# Editing a nanobody against a bacterial GNAT acetyltransferase

Our target is a bacterial GNAT family acetyltransferase: MFPVIRIAIESDFDGILDLQSRNLYSKLSISELENGFVMTPFTPDLLMKLLLQSGVFVAEDAGHIVGYLLAGDWEFFSQWEIFELMISRLPNLKFEDREITLDRSFQYGPICIDRASRGSGIFPQLFDLMRSSFAPKFPVGVTFINKLNSRSFAAHTRKLDLKVVDEFEFNGNSFYTLAFLTAN

Our starting binder is this nanobody: DVQLVESGGGLVQAGGSLRLSCAASGFTFSDYHMYWGRQAPGKGREWVSGINQDGSDTAYASSVKGRFTISRDNAKNTLYLQMNNLKPEDTALYYCVKPYPPTGGKGYPNYWLFYWGQGTQVTVSS

We number each chain sequentially, without an antibody numbering scheme. At the site, the binder's CDR1 and CDR2 meet the target's Tyr25, Ile30 and Leu33. The long CDR3 reaches across the target's 37–42 loop, toward Trp80 on one side and Leu148 and Asn173 on the other.

All the structures and binding effects we discuss are computed, with nothing measured. Each variant is made from, and compared with, the best design so far, which we call the parent.

## 1. Tyr35→Trp + Gly105→Pro

We begin with the binder's Tyr35, which rests against target Leu33, and Gly105, which has no lasting contact. Placed in the parent, these edits favorably shift predicted binding, and we carry both forward.

Trp35 reaches target Tyr25 as well as Leu33, and Pro105 forms a backbone hydrogen bond with target Glu81. A broader ring and a stiffer loop could each help, and we cannot separate them.

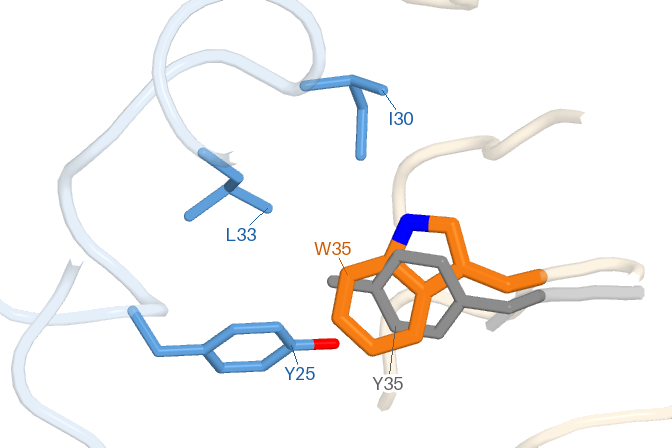
Tyr35→Trp beside target Tyr25, Ile30 and Leu33, with the old side chain gray, the new one orange and the target's residues blue. Throughout, dashed lines are the polar contacts of just the one model drawn; the text follows the consensus of the predictions, so the two can differ.

## 2. Gly50→Lys + Asn52→Tyr + Phe114→Pro

In CDR2, Gly50 grazes target Ile30 and Asn52 leans on it. In CDR3, Phe114 contacts target Phe37, Met39 and Leu148, and its backbone hydrogen-bonds to Asn173. With these edits in place, the binder is predicted to fall far short of the parent.

No reliable pose emerges. Proline removes both the aromatic ring and the backbone NH, though the bulkier CDR2 may also hurt.

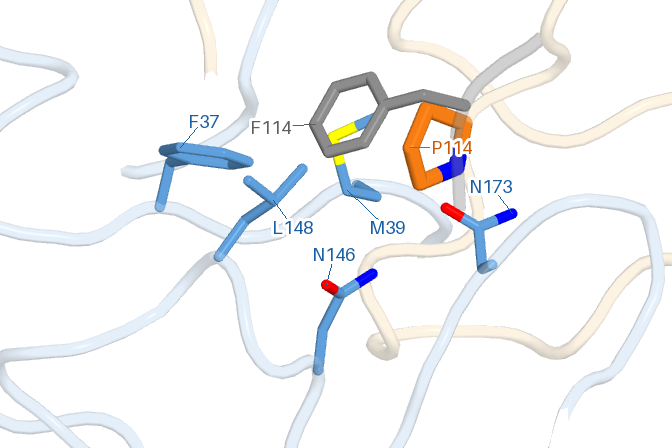
Phe114→Pro with target Phe37, Met39, Leu148 and Asn173.

## 3. Trp35→Leu + Gly50→Ile + Pro109→Gln

Trp35 covers target Tyr25 and Leu33, Gly50 skims Ile30, and Pro109 nestles against Thr40, Phe42 and Trp80. The binder bearing these edits greatly underperforms the parent in the predictions.

Leu35 holds no steady contact, while Ile50 meets Ile30. Gln109 hydrogen-bonds to the target backbone at Pro41 and Phe42 but leaves Trp80. The new bonds seemingly cannot repay the lost packing against aromatic rings.

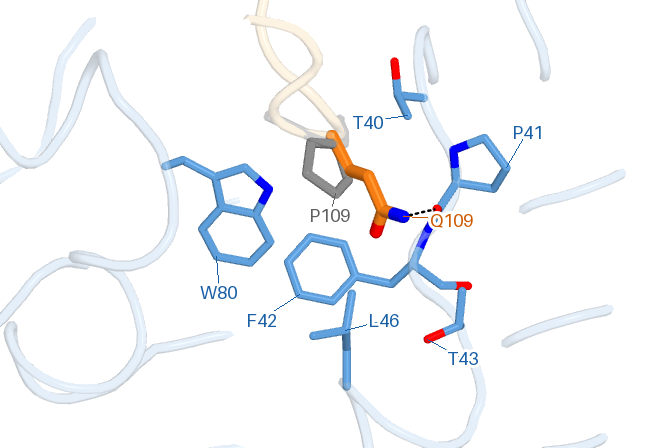
Pro109→Gln with target Thr40, Pro41, Phe42 and Trp80.

## 4. Ile51→Arg + Gly107→Ser + Pro109→Val

Ile51 only brushes target Ile30, Gly107 hydrogen-bonds through its backbone to Trp80, and Pro109 lies against Thr40, Phe42 and Trp80. Here the binder ends up with much worse predicted binding.

All three new residues make only glancing contact, and the binder's Tyr108 loses target Phe42 and Phe77. Perhaps the loop needs proline's shape, although arginine at the normally buried position 51 is also suspect.

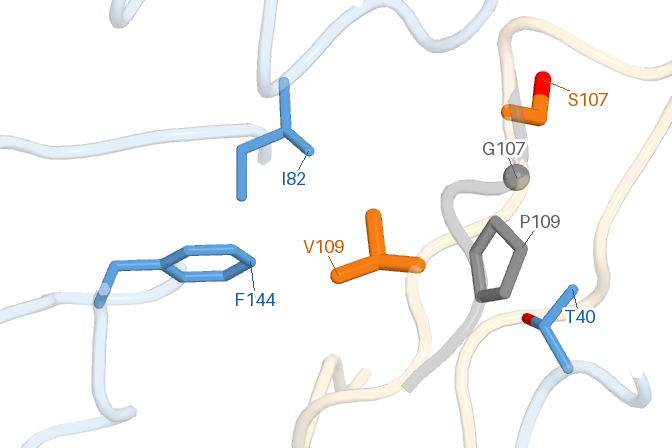
Pro109→Val + Gly107→Ser near target Thr40, Ile82 and Phe144, with the parent laid onto the variant's pose.

## 5. Pro109→Leu + Trp112→Gly

Besides Pro109 and its contacts with target Thr40, Phe42 and Trp80, we change Trp112, which lies against Phe37, Asn146, Leu148 and Asn149. Think of this pair as a large downgrade to predicted binding.

The variant finds no convincing pose. Losing a rigid residue and a large ring together probably costs CDR3 both shape and contact surface.

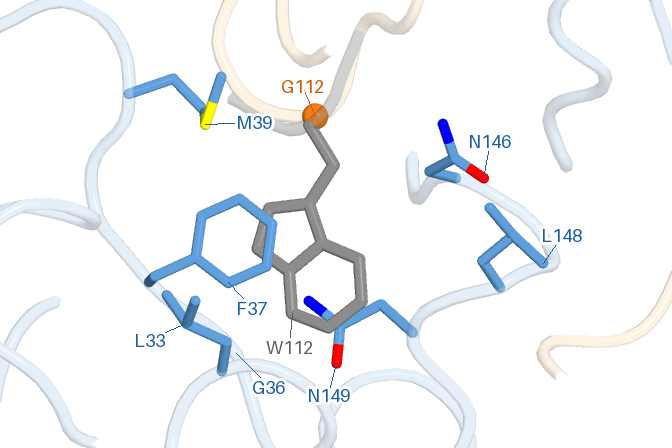
Trp112→Gly with target Phe37, Asn146, Leu148 and Asn149.

## 6. Phe114→Gln

Now we change only Phe114, the ring against target Phe37, Met39 and Leu148. Predicted binding under this edit is severely impaired.

The binder cannot be placed with confidence, and this time a single edit is responsible. A polar amide is presumably a poor substitute on such a greasy patch.

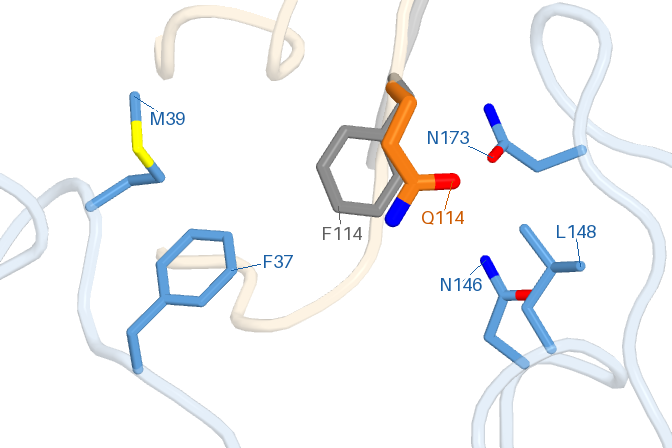
Phe114→Gln with target Phe37, Met39 and Leu148.

## 7. Ala59→Ile + Phe114→Leu

Ala59 in CDR2 touches target Ile30, and Phe114 sits on the patch we just saw. Placed in the parent, these edits unfavorably shift predicted binding.

Ile59 adds contact with target Ser31. Leu114 keeps the backbone bond to Asn173 but loses Phe37, Met39 and Leu148. That suggests a hydrophobic side chain is not enough, and that the ring's reach matters.

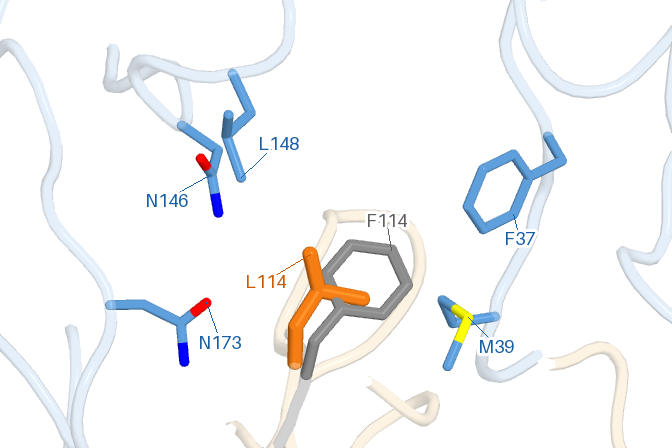
Phe114→Leu with target Phe37, Met39, Leu148 and Asn173.

## 8. Asp57→Ser + Gly107→Asp

Asp57 touches target Ile30 and hydrogen-bonds to its backbone, while Gly107 has its bond to Trp80. With these edits in place, the binder appears to match the parent in modelled binding, so the parent stays.

Both bonds go, and Asp107 lands near the like-charged target Glu81. New backbone bonds from the binder's Lys106 to Glu81 and Pro109 to Thr40 may compensate.

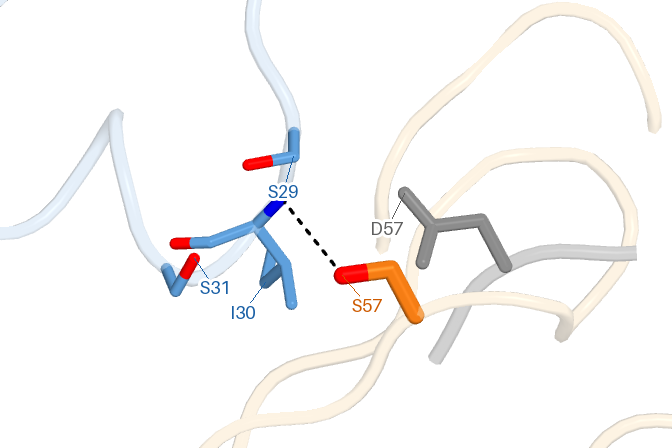
Asp57→Ser with target Ser29, Ile30 and Ser31.

## 9. Pro105→Phe + Lys106→Arg + Phe114→Thr

Pro105 and Lys106 both contact target Glu81, and Phe114 rests on Phe37, Met39 and Leu148. The binder bearing these edits is computed to perform far below the parent.

We get no trustworthy pose. A small, polar threonine fits the pattern of losses at 114, though the other edits may contribute.

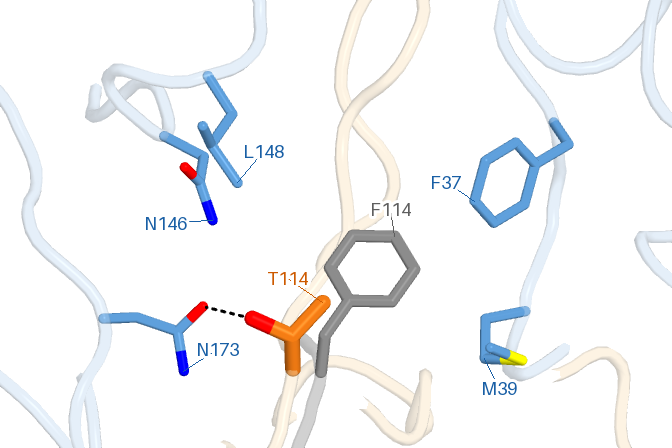
Phe114→Thr with target Phe37, Met39 and Leu148.

## 10. Ala59→Ile + Asn110→His + Tyr111→Ala

Ala59 touches target Ile30. Asn110 meets Val38, Phe42 and Pro110, with a backbone bond to Thr40, and Tyr111 contacts Ile82, Phe144 and Phe175. As for this trio, the binder ends up with better predicted binding and becomes the parent.

His110 keeps those contacts and adds hydrogen bonds to target Gln20 and Tyr68, as a ring with two polar nitrogens can. Ile59 extends to Ser31 and Glu34, while Ala111 retains only Phe144. Histidine is an attractive explanation, but nothing isolates it. Ile59's presence here also points to Leu114 as the likelier problem in variant 7.

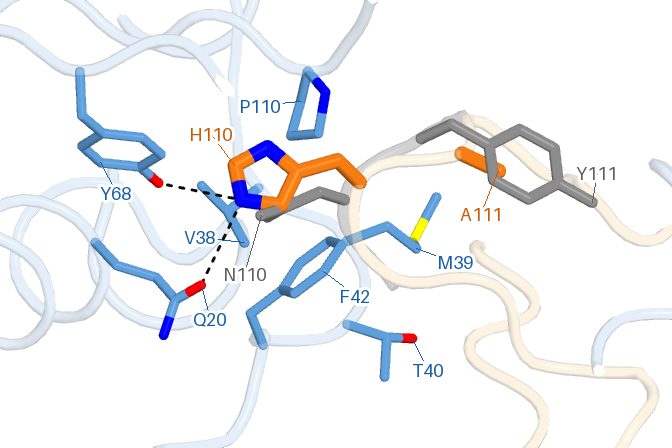
Asn110→His + Tyr111→Ala with target Gln20, Val38, Thr40, Phe42, Tyr68 and Pro110.

## 11. Tyr100→Lys

Tyr100 in CDR3 only skirts target Met39 and Asn171. Think of this as a neutral edit for predicted binding, and we keep the parent.

Lys100 just brushes Asn171, and nearby loop contacts are both gained and lost. With so little contact, this side chain probably matters little.

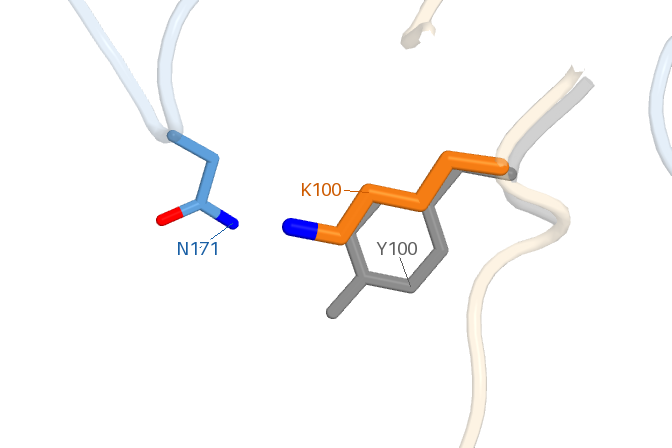
Tyr100→Lys near target Asn171.

## 12. Pro102→Leu

Pro102, also in CDR3, has only a faint contact with target Thr40. Predicted binding under this edit is improved, and we carry it forward.

Leu102 merely grazes Thr40 and Asn171, so its own contacts don't explain the gain. The loop may settle differently: the binder's Lys106 gains a backbone bond to Asn171 and Trp112 regains Leu148, although Gly107 loses its bond to Trp80.

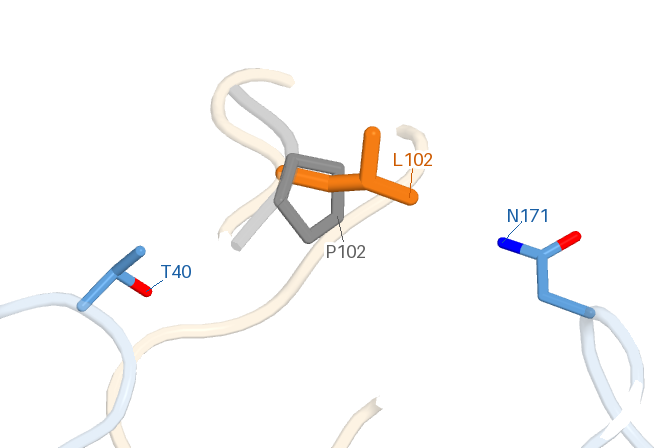
Pro102→Leu near target Thr40 and Asn171.

## 13. Leu113→Arg

Leu113 lies against target Asn173 and Phe175. Placed in the parent, this edit shifts predicted binding sharply for the worse.

No dependable pose is found. A long, charged side chain likely fits poorly in this largely aromatic corner.

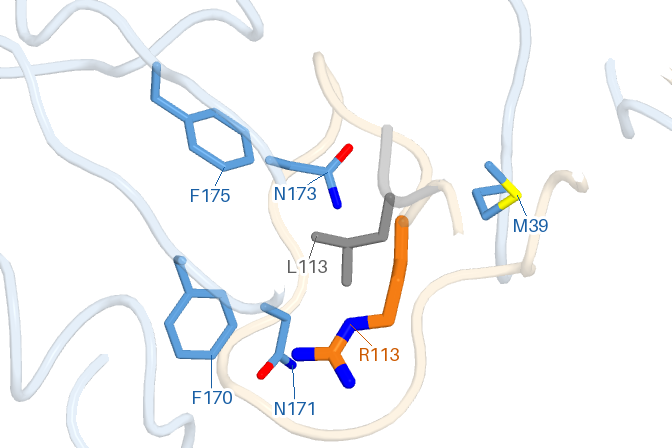
Leu113→Arg near target Phe170, Asn173 and Phe175, with the variant laid onto the parent's pose.

## 14. Asp57→Gly

In the current parent, Asp57 touches target Ile30 and hydrogen-bonds to Ser31. With glycine in place, the binder is expected to bind about as well as the parent, which we retain.

Gly57 loses the bond and hardly reaches Ile30. Together with the earlier serine, this suggests the aspartate is dispensable, perhaps because water competes for its bond.

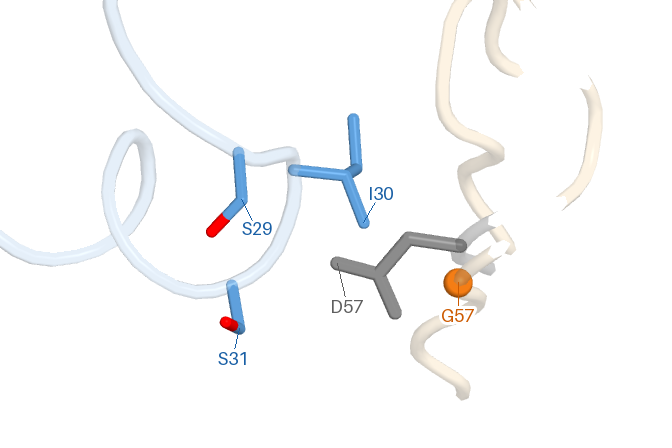
Asp57→Gly with target Ser29, Ile30 and Ser31.

## 15. Trp112→Gly

Trp112 now contacts target Gly36, Phe37, Asn146, Leu148 and Asn149, with hydrogen bonds to Phe37 and Asn146. The binder bearing this edit alone underperforms the parent in predicted binding.

Gly112 manages only a light touch on Met39, so the indole's packing and bonding probably count. The loss is milder than in variant 5, but that had a different parent and also changed Pro109.

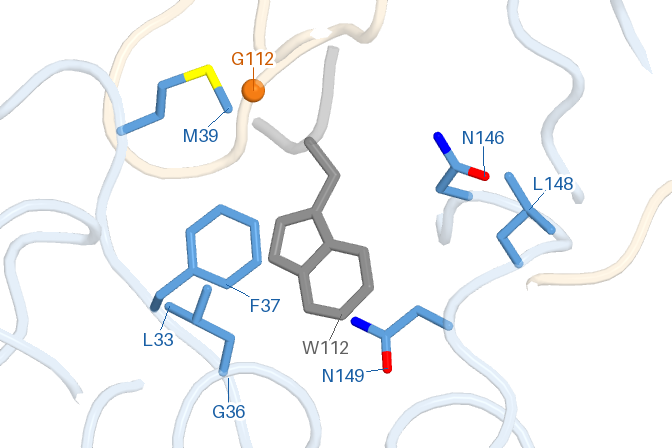
Trp112→Gly with target Gly36, Phe37, Met39, Asn146, Leu148 and Asn149.

## 16. Tyr32→Ser + Lys106→Gln + Leu113→Ile

Tyr32 in CDR1 rests on target Tyr25. Lys106 forms a salt bridge with Glu81 and a backbone bond to Asn171, and Leu113 meets Asn173 and Phe175. With these edits, the binder ends up with far worse predicted binding.

Ser32 loses Tyr25, and neutral Gln106 gives up both bonds. Ile113 keeps its contacts and adds Phe170, so the first two edits look more culpable, though none is tested alone.

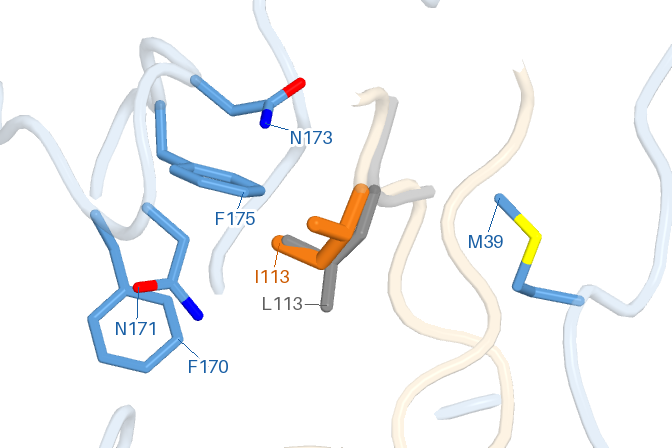
Leu113→Ile with target Phe170, Asn173 and Phe175.

## What this target wants

Our best design is variant 12, carrying Tyr35→Trp + Ala59→Ile + Pro102→Leu + Gly105→Pro + Asn110→His + Tyr111→Ala. It has a confidently modelled interface and is predicted to bind far better than the start.

Its sequence is: DVQLVESGGGLVQAGGSLRLSCAASGFTFSDYHMWWGRQAPGKGREWVSGINQDGSDTIYASSVKGRFTISRDNAKNTLYLQMNNLKPEDTALYYCVKPYPLTGPKGYPHAWLFYWGQGTQVTVSS

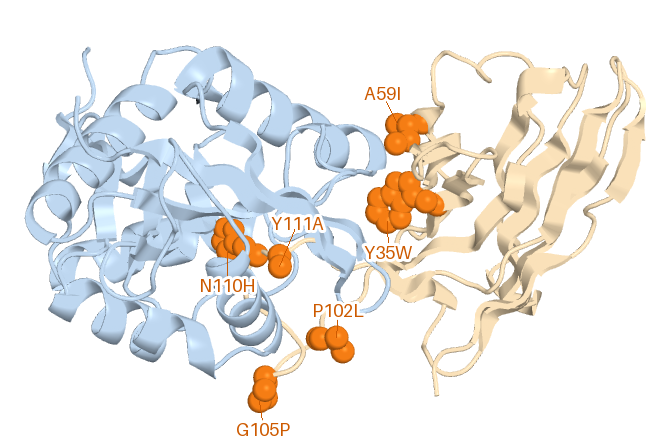
The final complex, with the target pale blue, the binder pale orange and side chains that differ from the start as orange spheres.

The predictions favor an interface carried by CDR3. The clearest preferences are for the binder's Phe114 against target Phe37 and Met39, Trp112 between Phe37 and Leu148, and Leu113 beside Phe175. Evidence from combined edits also supports Pro109 against Phe42 and Trp80, His110 bonding to Gln20 and Tyr68, and a positive Lys106 near Glu81. The binder's Tyr108, never edited, lies among several target aromatics.

Around target Tyr25, Ile30 and Leu33, the predictions lean toward aromatics at binder positions 32 and 35 and isoleucine at 59. Positions 57 and 100 look tolerant, and leucine is favored over proline at 102. They argue against shrinking the rings at 112 or 114, putting a polar residue at 114 or arginine at 113, and, less certainly, replacing Pro109.